Antibody Fv variants against ubiquitin-related modifier 1

Ubiquitin-related modifier 1 is a small ubiquitin-like protein that carries sulfur for tRNA modification. The site addressed here is a largely acidic surface of loops and helix, with a few exposed leucines.

Target sequence: MTELNITLQFSGGMELLFDKQIEIKTSIPSEINGVKTTMKELIEFVKDKHLKERPELFVDGDTVRPGILVLINDADWELEGELEYEVAEGDKIVFISTLHGG

Starting Fv: VH: QVQLVQSGAEVKKPGSSVKVSCKASGYTFTIRAIHWVRQAPGQGLEWIGVISFITGQTAYNQKFKGRATITADKSTSTAYMELSSLRSEDTAVYYCARIGLRGSDSYGLQEVWGQGTLVTVSS VL: QIQLTQSPSSLSASVGDRVTITCSASSSVSYIYWYQQKPGKAPKAWIYKTSILESGVPSRFSGSGSGTDYTLTISSLQPEDFATYYCQQIHQGQRTFGGGTKVEIK

A model of the two together, with the target as the first chain:
């Protein structure tokens, strides 16, 4: 099983949900149950392995809560295919809480 | 709900350019990215590209790179698509859309399409 | 870019018939997305991630498949189902559509 080494970053208050960590270097399998690991699996991994509290402030179903900006290697994940983006070795994934109507 | 309203139909000569606008109205704070897709008469759909309203970054279908330019004005919640060096084959209805990867109703990110803009290129 | 080939290009069927539309990819893809388009209207998202129906889509619609071969099925065709159906895929940020399948009611 090949492991992918990735960097997770949190800002805009997101870090408070992760024991005030602004950066976590971790690894994730390149495949899960015979399927290539995408951002969908990565978000679940982050929720299950690193999130310390208040999951409703991080996830909404199988994706992030609506006020969270996701960057993959400095690009808005909307350009990369969002949940379908296949995670790669060395990826930097940033979760930024933004103001949302208030 | 969010609505996408596009500029009106245009008639253009070969070799010229066209710029189509797409204004978001309603709950515009949910607009993250706008895609452009075209459809020639009696033909299928062709993706042109995308812009993020959040970062201003763009990505293009490689077939259009060099001819298509997608921009956005965040202050008016408007995206633009400009296609240059027009040919008769560019005659199509041009759509803007918020294309979502999930049909979730949890935060208003349902896929929304503009009404389409007919661009006719004729000599 | 990955090419999507839809079959058939058109079909005619009676109300109540079971209808199956295929979408074949030139190389393996993770998911297929389906759109419904009625004449003079913009496309509507219909099925995402191969098998998950969009909100408001009748349960007579289903999607299945993996790898290169995918299907959209209407278990009992209704008059409101006549439309053109397009498959779509995303690979490395590039989106492509199939050529469409026009469904007509006899």
């Amino acid at each position: 099983m090949t492991e992918l080494n990735i960097t997770l970053q949190f800002s805009g208050g997101m870090e408070l949900l992760f024991d005030k960590q602004i950066e976590i270097k971790t690894s994730i399998p390149s495949e899960i149950n015979g399927v290539k690991t995408t951002m969908k699996e990565l978000i679940e991994f982050v929720k299950d392995k690193h999130l310390k509290e208040r999951p409703e402030l991080f996830v909404d179903g199988d994706t992030v809560r609506p006020g969270i900006l996701v960057l993959i290697n400095d690009a808005d994940w909307e350009l990369e295919g969002e949940l379908e983006y296949e995670v790669a070795e060395g990826d930097k994934i940033v979760f930024i809480s933004t103001l949302h109507g208030g | 709900q969010v609505q996408l309203v596009q500029s009106g139909a245009e008639v253009k000569k070969p070799g010229s350019s066209v710029k189509v606008s797409c204004k978001a109205s309603g709950y515009t704070f949910t607009i993250r990215a706008i895609h452009w897709v075209r459809q020639a008469p009696g033909q299928g759909l062709e993706w042109i590209g995308v812009i993020s309203f959040i970062t201003g970054q763009t990505a293009y279908n490689q077939k259009f790179k060099g001819r298509a330019t997608i921009t956005a004005d965040k202050s008016t919640s408007t995206a633009y698509m400009e296609l240059s060096s027009l040919r008769s084959e560019d005659t199509a209805v041009y759509y803007c859309a918020r294309i979502g990867l999930r049909g979730s109703d949890s935060y208003g990110l349902q896929e929304v399409w503009g009404q389409g803009t007919l661009v006719t290129v004729s000599s | 870019q990955i090419q999507l080939t839809q079959s058939p290009s058109s079909l005619s069927a009676s109300v109540g018939d079971r209808v199956t539309i295929t979408c074949s990819a030139s190389s393996s893809v993770s998911y297929i997305y389906w759109y419904q388009q009625k004449p003079g209207k913009a496309p509507k998202a219909w099925i995402y991630k191969t098998s998950i129906l969009e909100s408001g889509v009748p349960s007579r619609f289903s999607g299945s498949g993996s790898g290169t071969d995918y299907t959209l099925t209407i278990s009992s065709l209704q008059p409101e189902d006549f439309a053109t159906y397009y498959c779509q895929q995303i690979h490395q940020g590039q989106r492509t559509f199939g050529g469409g399948t026009k469904v007509e009611i006899k």

All structures and outcomes below are computed predictions, and none has been measured in an experiment. Residues are numbered sequentially along each chain, not by an antibody scheme. Each design is made from the reference, meaning the best design so far, and compared with it. Mutations carry forward only when their design becomes the reference.

1. Heavy-chain S52G+T55D changes CDR-H2, where S52 hydrogen-bonds to target D76 and T55 grazes target L71 and D76. This form is predicted to grip the target less tightly than the starting Fv. It has no reliable bound arrangement, so its contacts are unknown. Glycine removes the bonding hydroxyl and aspartate brings a negative charge near an acid, and either could be responsible.

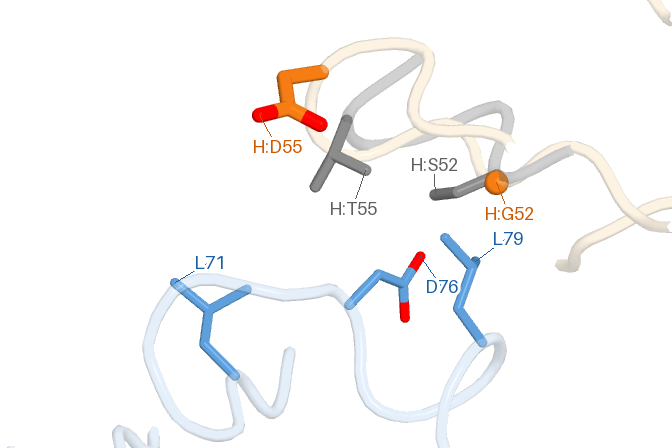
Heavy-chain S52G+T55D with target L71, D76 and L79, showing old side chains in gray, new ones in orange and target residues in blue. Throughout, dashed lines are the polar contacts of just the one model drawn; a bond that most other predictions lack is treated as absent in the text.

2. Heavy-chain R32S + light-chain K49D replaces two basic residues. The arginine hydrogen-bonds to the backbone of target I68 and lies against target E78, while the lysine forms a salt bridge with target D62. The target is expected to find this design a looser partner. Its placement is uncertain, but giving up positive charge and adding an acid probably suits this acidic surface poorly.

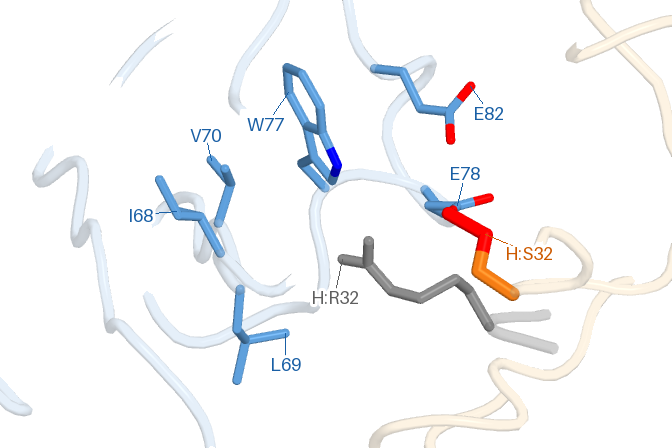
Heavy-chain R32S with target I68, E78 and E82.

3. In heavy-chain Q57N + light-chain Y31F, the original glutamine hydrogen-bonds to the target backbone at D74 and D76, and the tyrosine rests on target E84. If tested, this design should come out far behind the reference. No dependable complex emerges. Asparagine may be too short to reach the same backbone groups, though the missing tyrosine hydroxyl could also contribute.

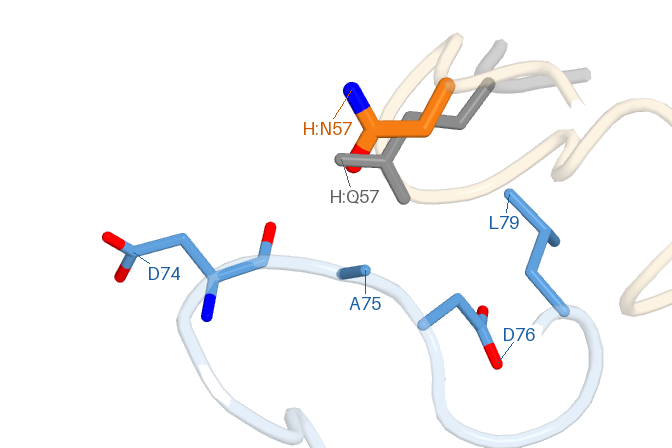
Heavy-chain Q57N with target D74, A75, D76 and L79.

4. Heavy-chain L101N+S106A alters CDR-H3, where L101 lies against target G81, E82 and E84 and S106 has no lasting contact. In the prediction, the variant looks like neither a better nor a worse binder than the reference. The asparagine only brushes target E82, and the alanine stays clear. A leucine against this polar patch apparently contributes little.

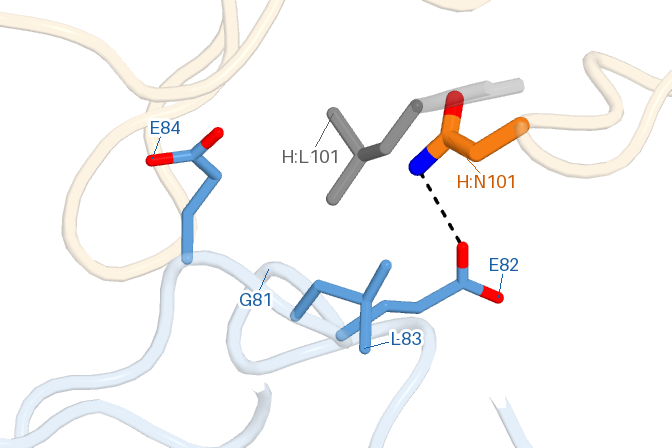
Heavy-chain L101N with target G81, E82, L83 and E84.

5. Heavy-chain T58Y enlarges a CDR-H2 residue that just reaches target L79. This form is predicted to grip the target far more tightly, and it becomes the reference. The tyrosine still only grazes that leucine, but the Fv shifts. Heavy-chain R32 gains salt bridges to target E78 and E82, heavy-chain T55 settles against target D76, and heavy-chain R102 eases away from target T63. The benefit probably comes from better charge pairing, although the tyrosine's own contacts do not explain the shift.

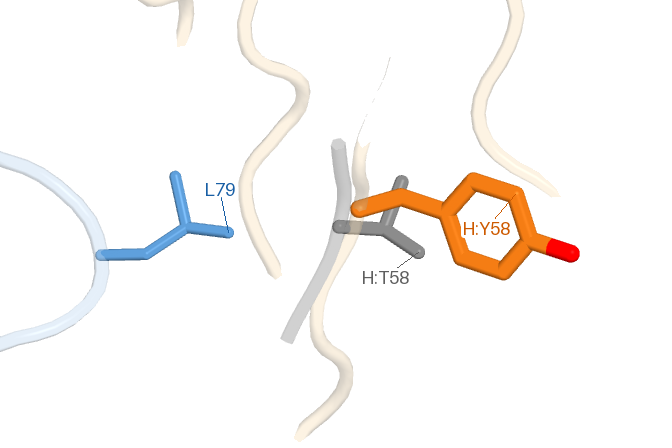
Heavy-chain T58Y with target L79.

6. Heavy-chain I31D+D105I replaces an isoleucine that skims target L69 and an aspartate close to the like charge of target D60. The target is expected to find this an essentially unchanged partner. Heavy-chain I105 meets target G61 and hydrogen-bonds through its backbone to target D60, while heavy-chain D31 has no persistent contact. Relief of repulsion may offset a small loss, or neither change may matter much.

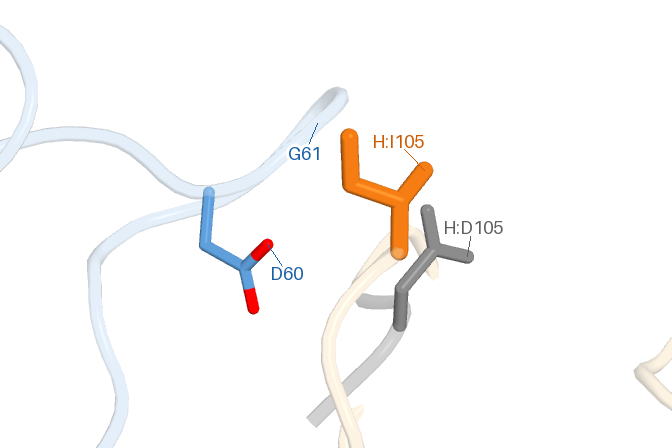
Heavy-chain D105I with target D60 and G61.

7. Heavy-chain T55L + light-chain S30R changes the threonine resting on target D76 and a CDR-L1 serine with no stable contact. If tested, the design should fall well behind the reference. The leucine lies against target L71 instead, and the arginine skims target K36 and T38. As the Fv moves, heavy-chain H35 loses its hydrogen bond to target E78, and heavy-chain L101 leaves target T63 and P66, its partners in the reference. Either larger side chain could be displacing the binder.

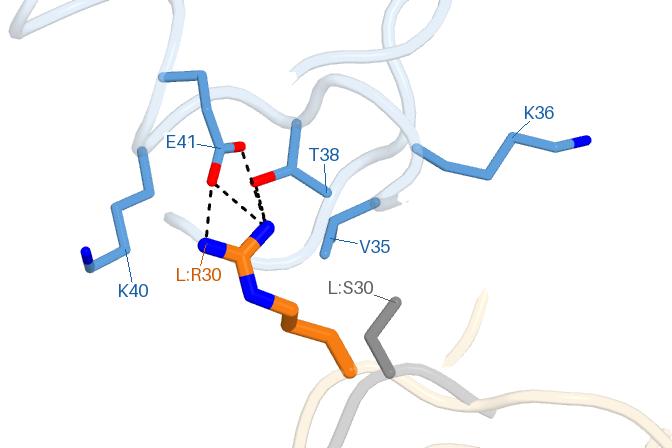
Light-chain S30R with target K36 and T38, the old binder overlaid on the new pose.

8. In heavy-chain T55F + light-chain I52Q, the same threonine on target D76 is replaced along with a CDR-L2 isoleucine that brushes target D62. The modelled variant looks like a much worse binder than the reference. The phenylalanine covers target L69, L71 and D76, while the glutamine finds no steady partner. The shifted Fv gains contacts at target L79 and E84 but loses heavy-chain contacts with target D62, P66 and E78. Extra local packing seems not to repay those losses.

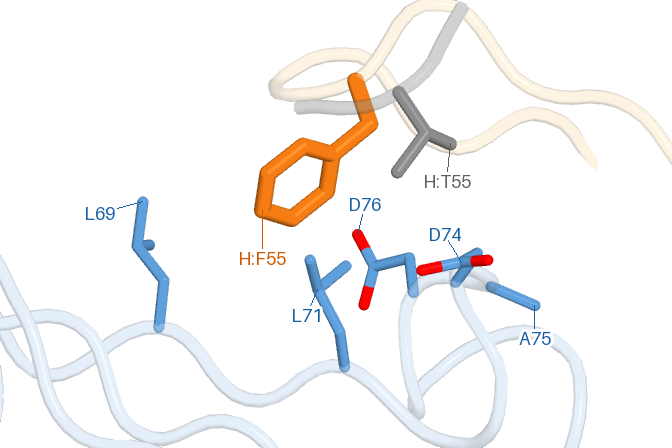
Heavy-chain T55F with target L69, L71 and D76.

9. Light-chain I52Y+R95Y replaces the isoleucine near target D62 and a CDR-L3 arginine that hydrogen-bonds to the backbone of target E78. This form is computed to grip the target far less tightly. Light-chain Y95 keeps that bond, and light-chain Y52 makes no lasting contact. The Fv repositions, bringing heavy-chain Y107 onto target P66 but separating heavy-chain T55, L101 and G103 from target D76, P66 and D62, respectively. Added bulk or lost positive charge may be the cause.

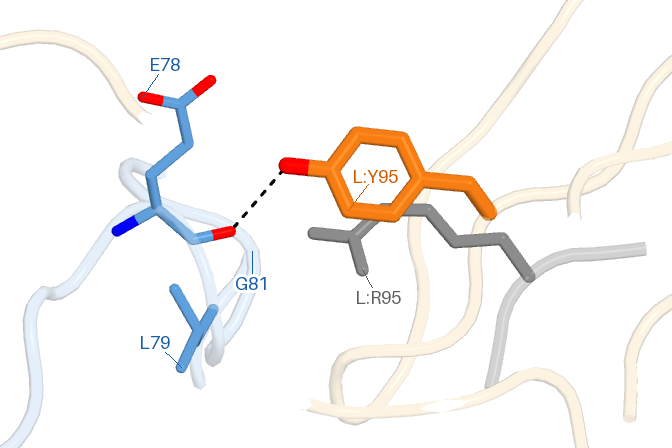
Light-chain R95Y with target E78, L79 and G81.

10. Heavy-chain S52R changes only the serine that hydrogen-bonds to target D76. The target is expected to find this Fv a much looser partner. No bound position can be assigned with confidence. Although its charge complements the aspartate, arginine probably cannot fit where a small hydroxyl does.

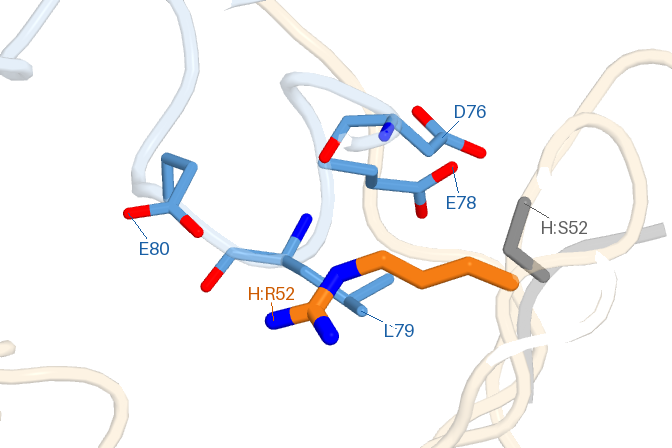
Heavy-chain S52R overlaid on the reference pose, with target D76, E78, L79 and E80.

11. Heavy-chain T55L+G103Y replaces the threonine on target D76 and a CDR-H3 glycine whose backbone hydrogen-bonds to that of target D62. In a test, this design should trail the reference by a wide margin. The leucine meets target L71 and the tyrosine target L83. Despite some gains elsewhere, the shifted Fv loses the glycine's bond and the same heavy-chain H35 and L101 contacts as design 7. That repetition casts suspicion on T55L without isolating it.

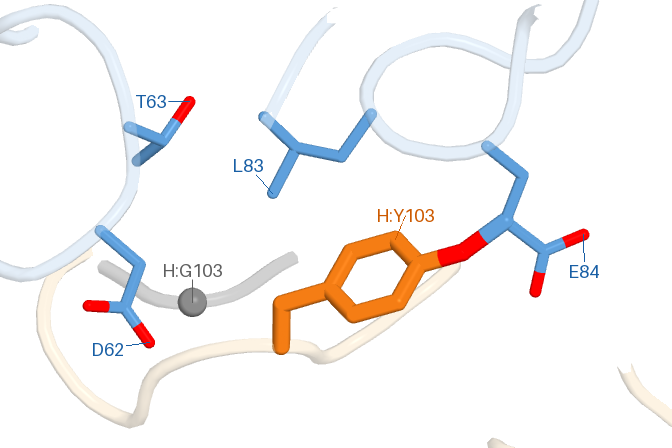
Heavy-chain G103Y with target D62, T63, L83 and E84.

12. Heavy-chain R102G+L109S shrinks two lightly engaged CDR-H3 residues, the arginine near target T63 and L83 and the leucine near target P66. As predicted, the variant looks like a far worse binder than the reference. It yields no trustworthy complex, and such faint contacts do not explain the drop. The side chains may support the loop's shape, or the positive charge may matter.

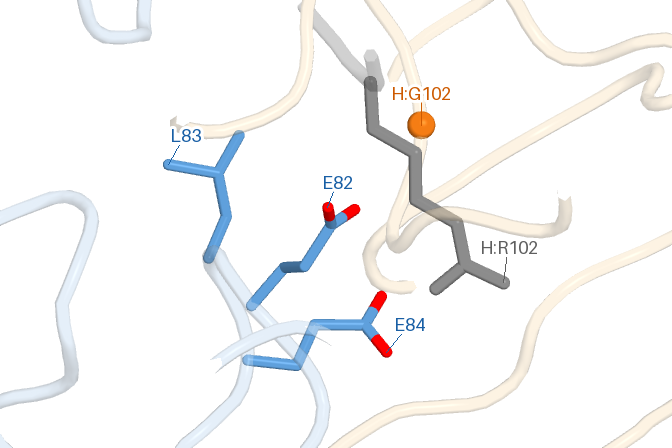
Heavy-chain R102G overlaid on the reference pose, with target E82, L83 and E84.

13. In light-chain Y33A+K49Y, both original residues graze target E84, and the lysine also skims target K40 and E41. This form is predicted to grip the target more tightly and becomes the reference. The alanine has no steady contact, but the new tyrosine hydrogen-bonds to target T38 and E41, lies against target K40 and E84, and bonds to the latter through its backbone. Light-chain S30, I90 and R95 gain contacts with target E86, G81 and L79, respectively, although heavy-chain H35 loses its bond. Removing one ring and adding another may seat the light chain closer.

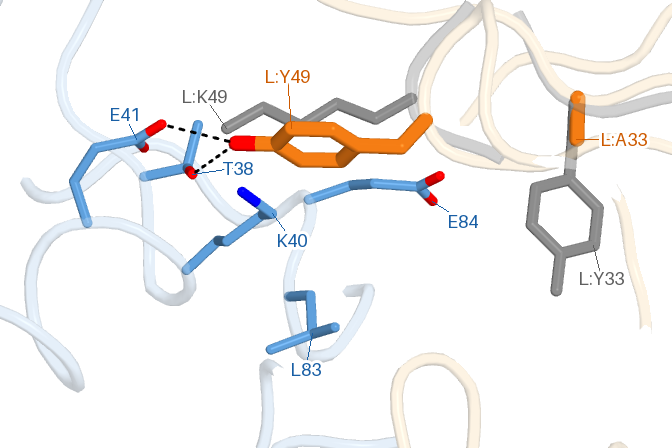
Light-chain Y33A+K49Y with target T38, K40, E41 and E84.

14. Light-chain Y31N+Y49K replaces a tyrosine lying against target V35, T38 and E84, and returns the tyrosine bonded to target T38 and E41 to lysine. The target is expected to find this a tighter partner, making it the new reference. The asparagine hydrogen-bonds to the backbone of target E84. The lysine keeps the bonds to target T38 and E84 and forms a salt bridge with target E41, while light-chain Y48 and I52 settle on target E84 and K40. Better polar pairing at either mutated position may account for the gain.

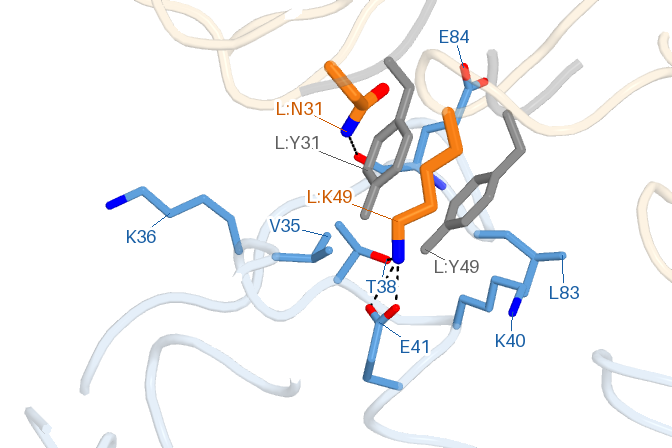
Light-chain Y31N+Y49K with target V35, T38, K40, E41 and E84.

15. Light-chain S30Q+R95K changes the serine against target E86 and the arginine that now hydrogen-bonds to the target backbone at E78 and L79. If tested, it should come out far behind the reference. The glutamine only brushes target E86 and the lysine has no stable contact. Light-chain N31 also loses its bond to target E84, and light-chain Y48 its packing there. Charge alone seems not to replace arginine's reach and multiple donors, though the longer glutamine may share the blame.

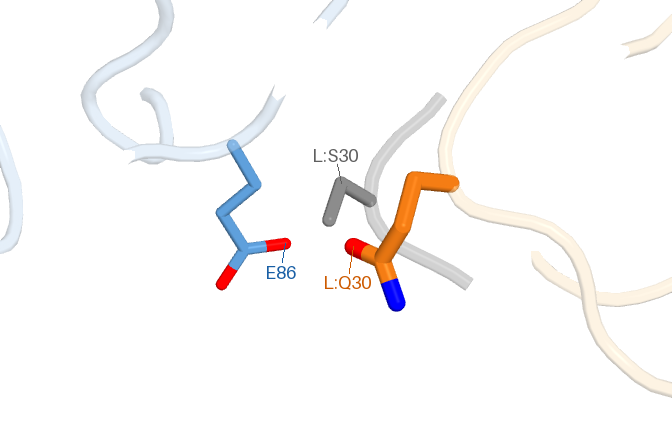
Light-chain S30Q with target E86.

16. Light-chain I52L+R95Q replaces the isoleucine on target K40 and the same backbone-bonding arginine. The modelled variant looks like a worse binder than the reference. Leucine preserves the packing, but glutamine merely grazes target E78. Light-chain Y48 trades its contact with target E84 for a hydrogen bond to target D62. Losing the arginine's bonds is the likelier cause, though neither mutation is tried alone.

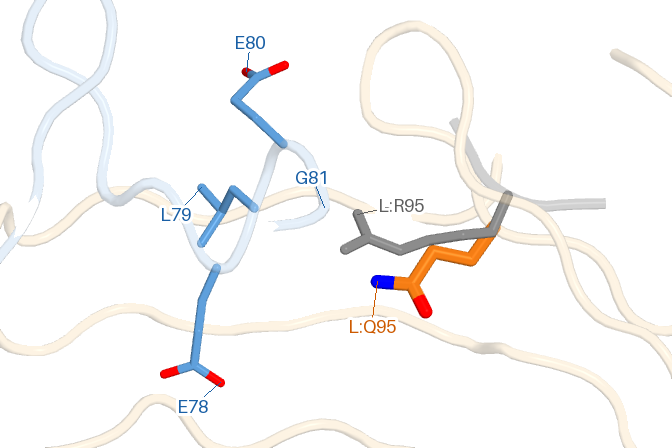
Light-chain R95Q with target E78, L79, E80 and G81.

The best overall is design 14, which carries heavy-chain T58Y and light-chain Y31N+Y33A. It is predicted to bind far better than the starting Fv, and its interface is modelled with confidence.

Final Fv: VH: QVQLVQSGAEVKKPGSSVKVSCKASGYTFTIRAIHWVRQAPGQGLEWIGVISFITGQYAYNQKFKGRATITADKSTSTAYMELSSLRSEDTAVYYCARIGLRGSDSYGLQEVWGQGTLVTVSS VL: QIQLTQSPSSLSASVGDRVTITCSASSSVSNIAWYQQKPGKAPKAWIYKTSILESGVPSRFSGSGSGTDYTLTISSLQPEDFATYYCQQIHQGQRTFGGGTKVEIK

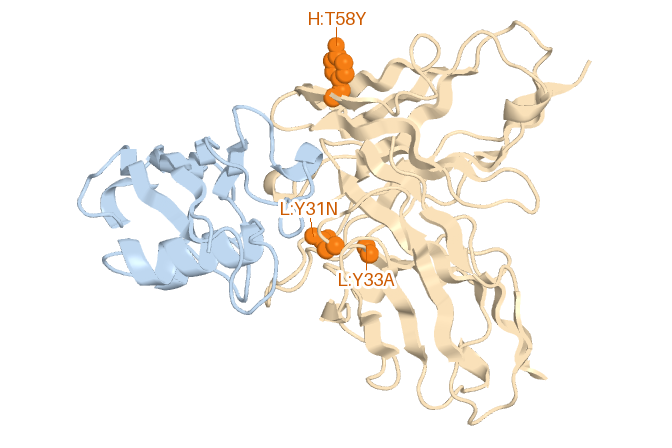
The whole final complex, with the target in pale blue, the binder in pale orange and side chains that differ from the start as orange spheres.

The predictions favor a binder that meets this target's acids and exposed backbone with well-placed positive charges and hydrogen-bond donors. On the heavy chain, that means arginine at 32 for target E78 and E82, small hydroxyl residues at 52 and 55 for target D76, and glutamine at 57 for the nearby backbone. Heavy-chain V50 and I54 supply hydrophobic cover for target L79 and L69, and heavy-chain Y58, the only gain traced to a single mutation, seems to act through orientation. CDR-H3 follows the target from D60 to P66, with heavy-chain G103 pairing backbone to backbone, while heavy-chain R102 reaches target E84.

On the light chain, the predictions favor asparagine at 31 for the backbone of target E84 together with alanine at 33, lysine at 49 for target T38 and E41, and arginine at 95 for the backbone of target E78 and L79. Judging mostly from paired mutations, they disfavor removing the basic interface residues, adding bulk at heavy-chain 52, 55 or 103, and replacing light-chain R95, even with lysine.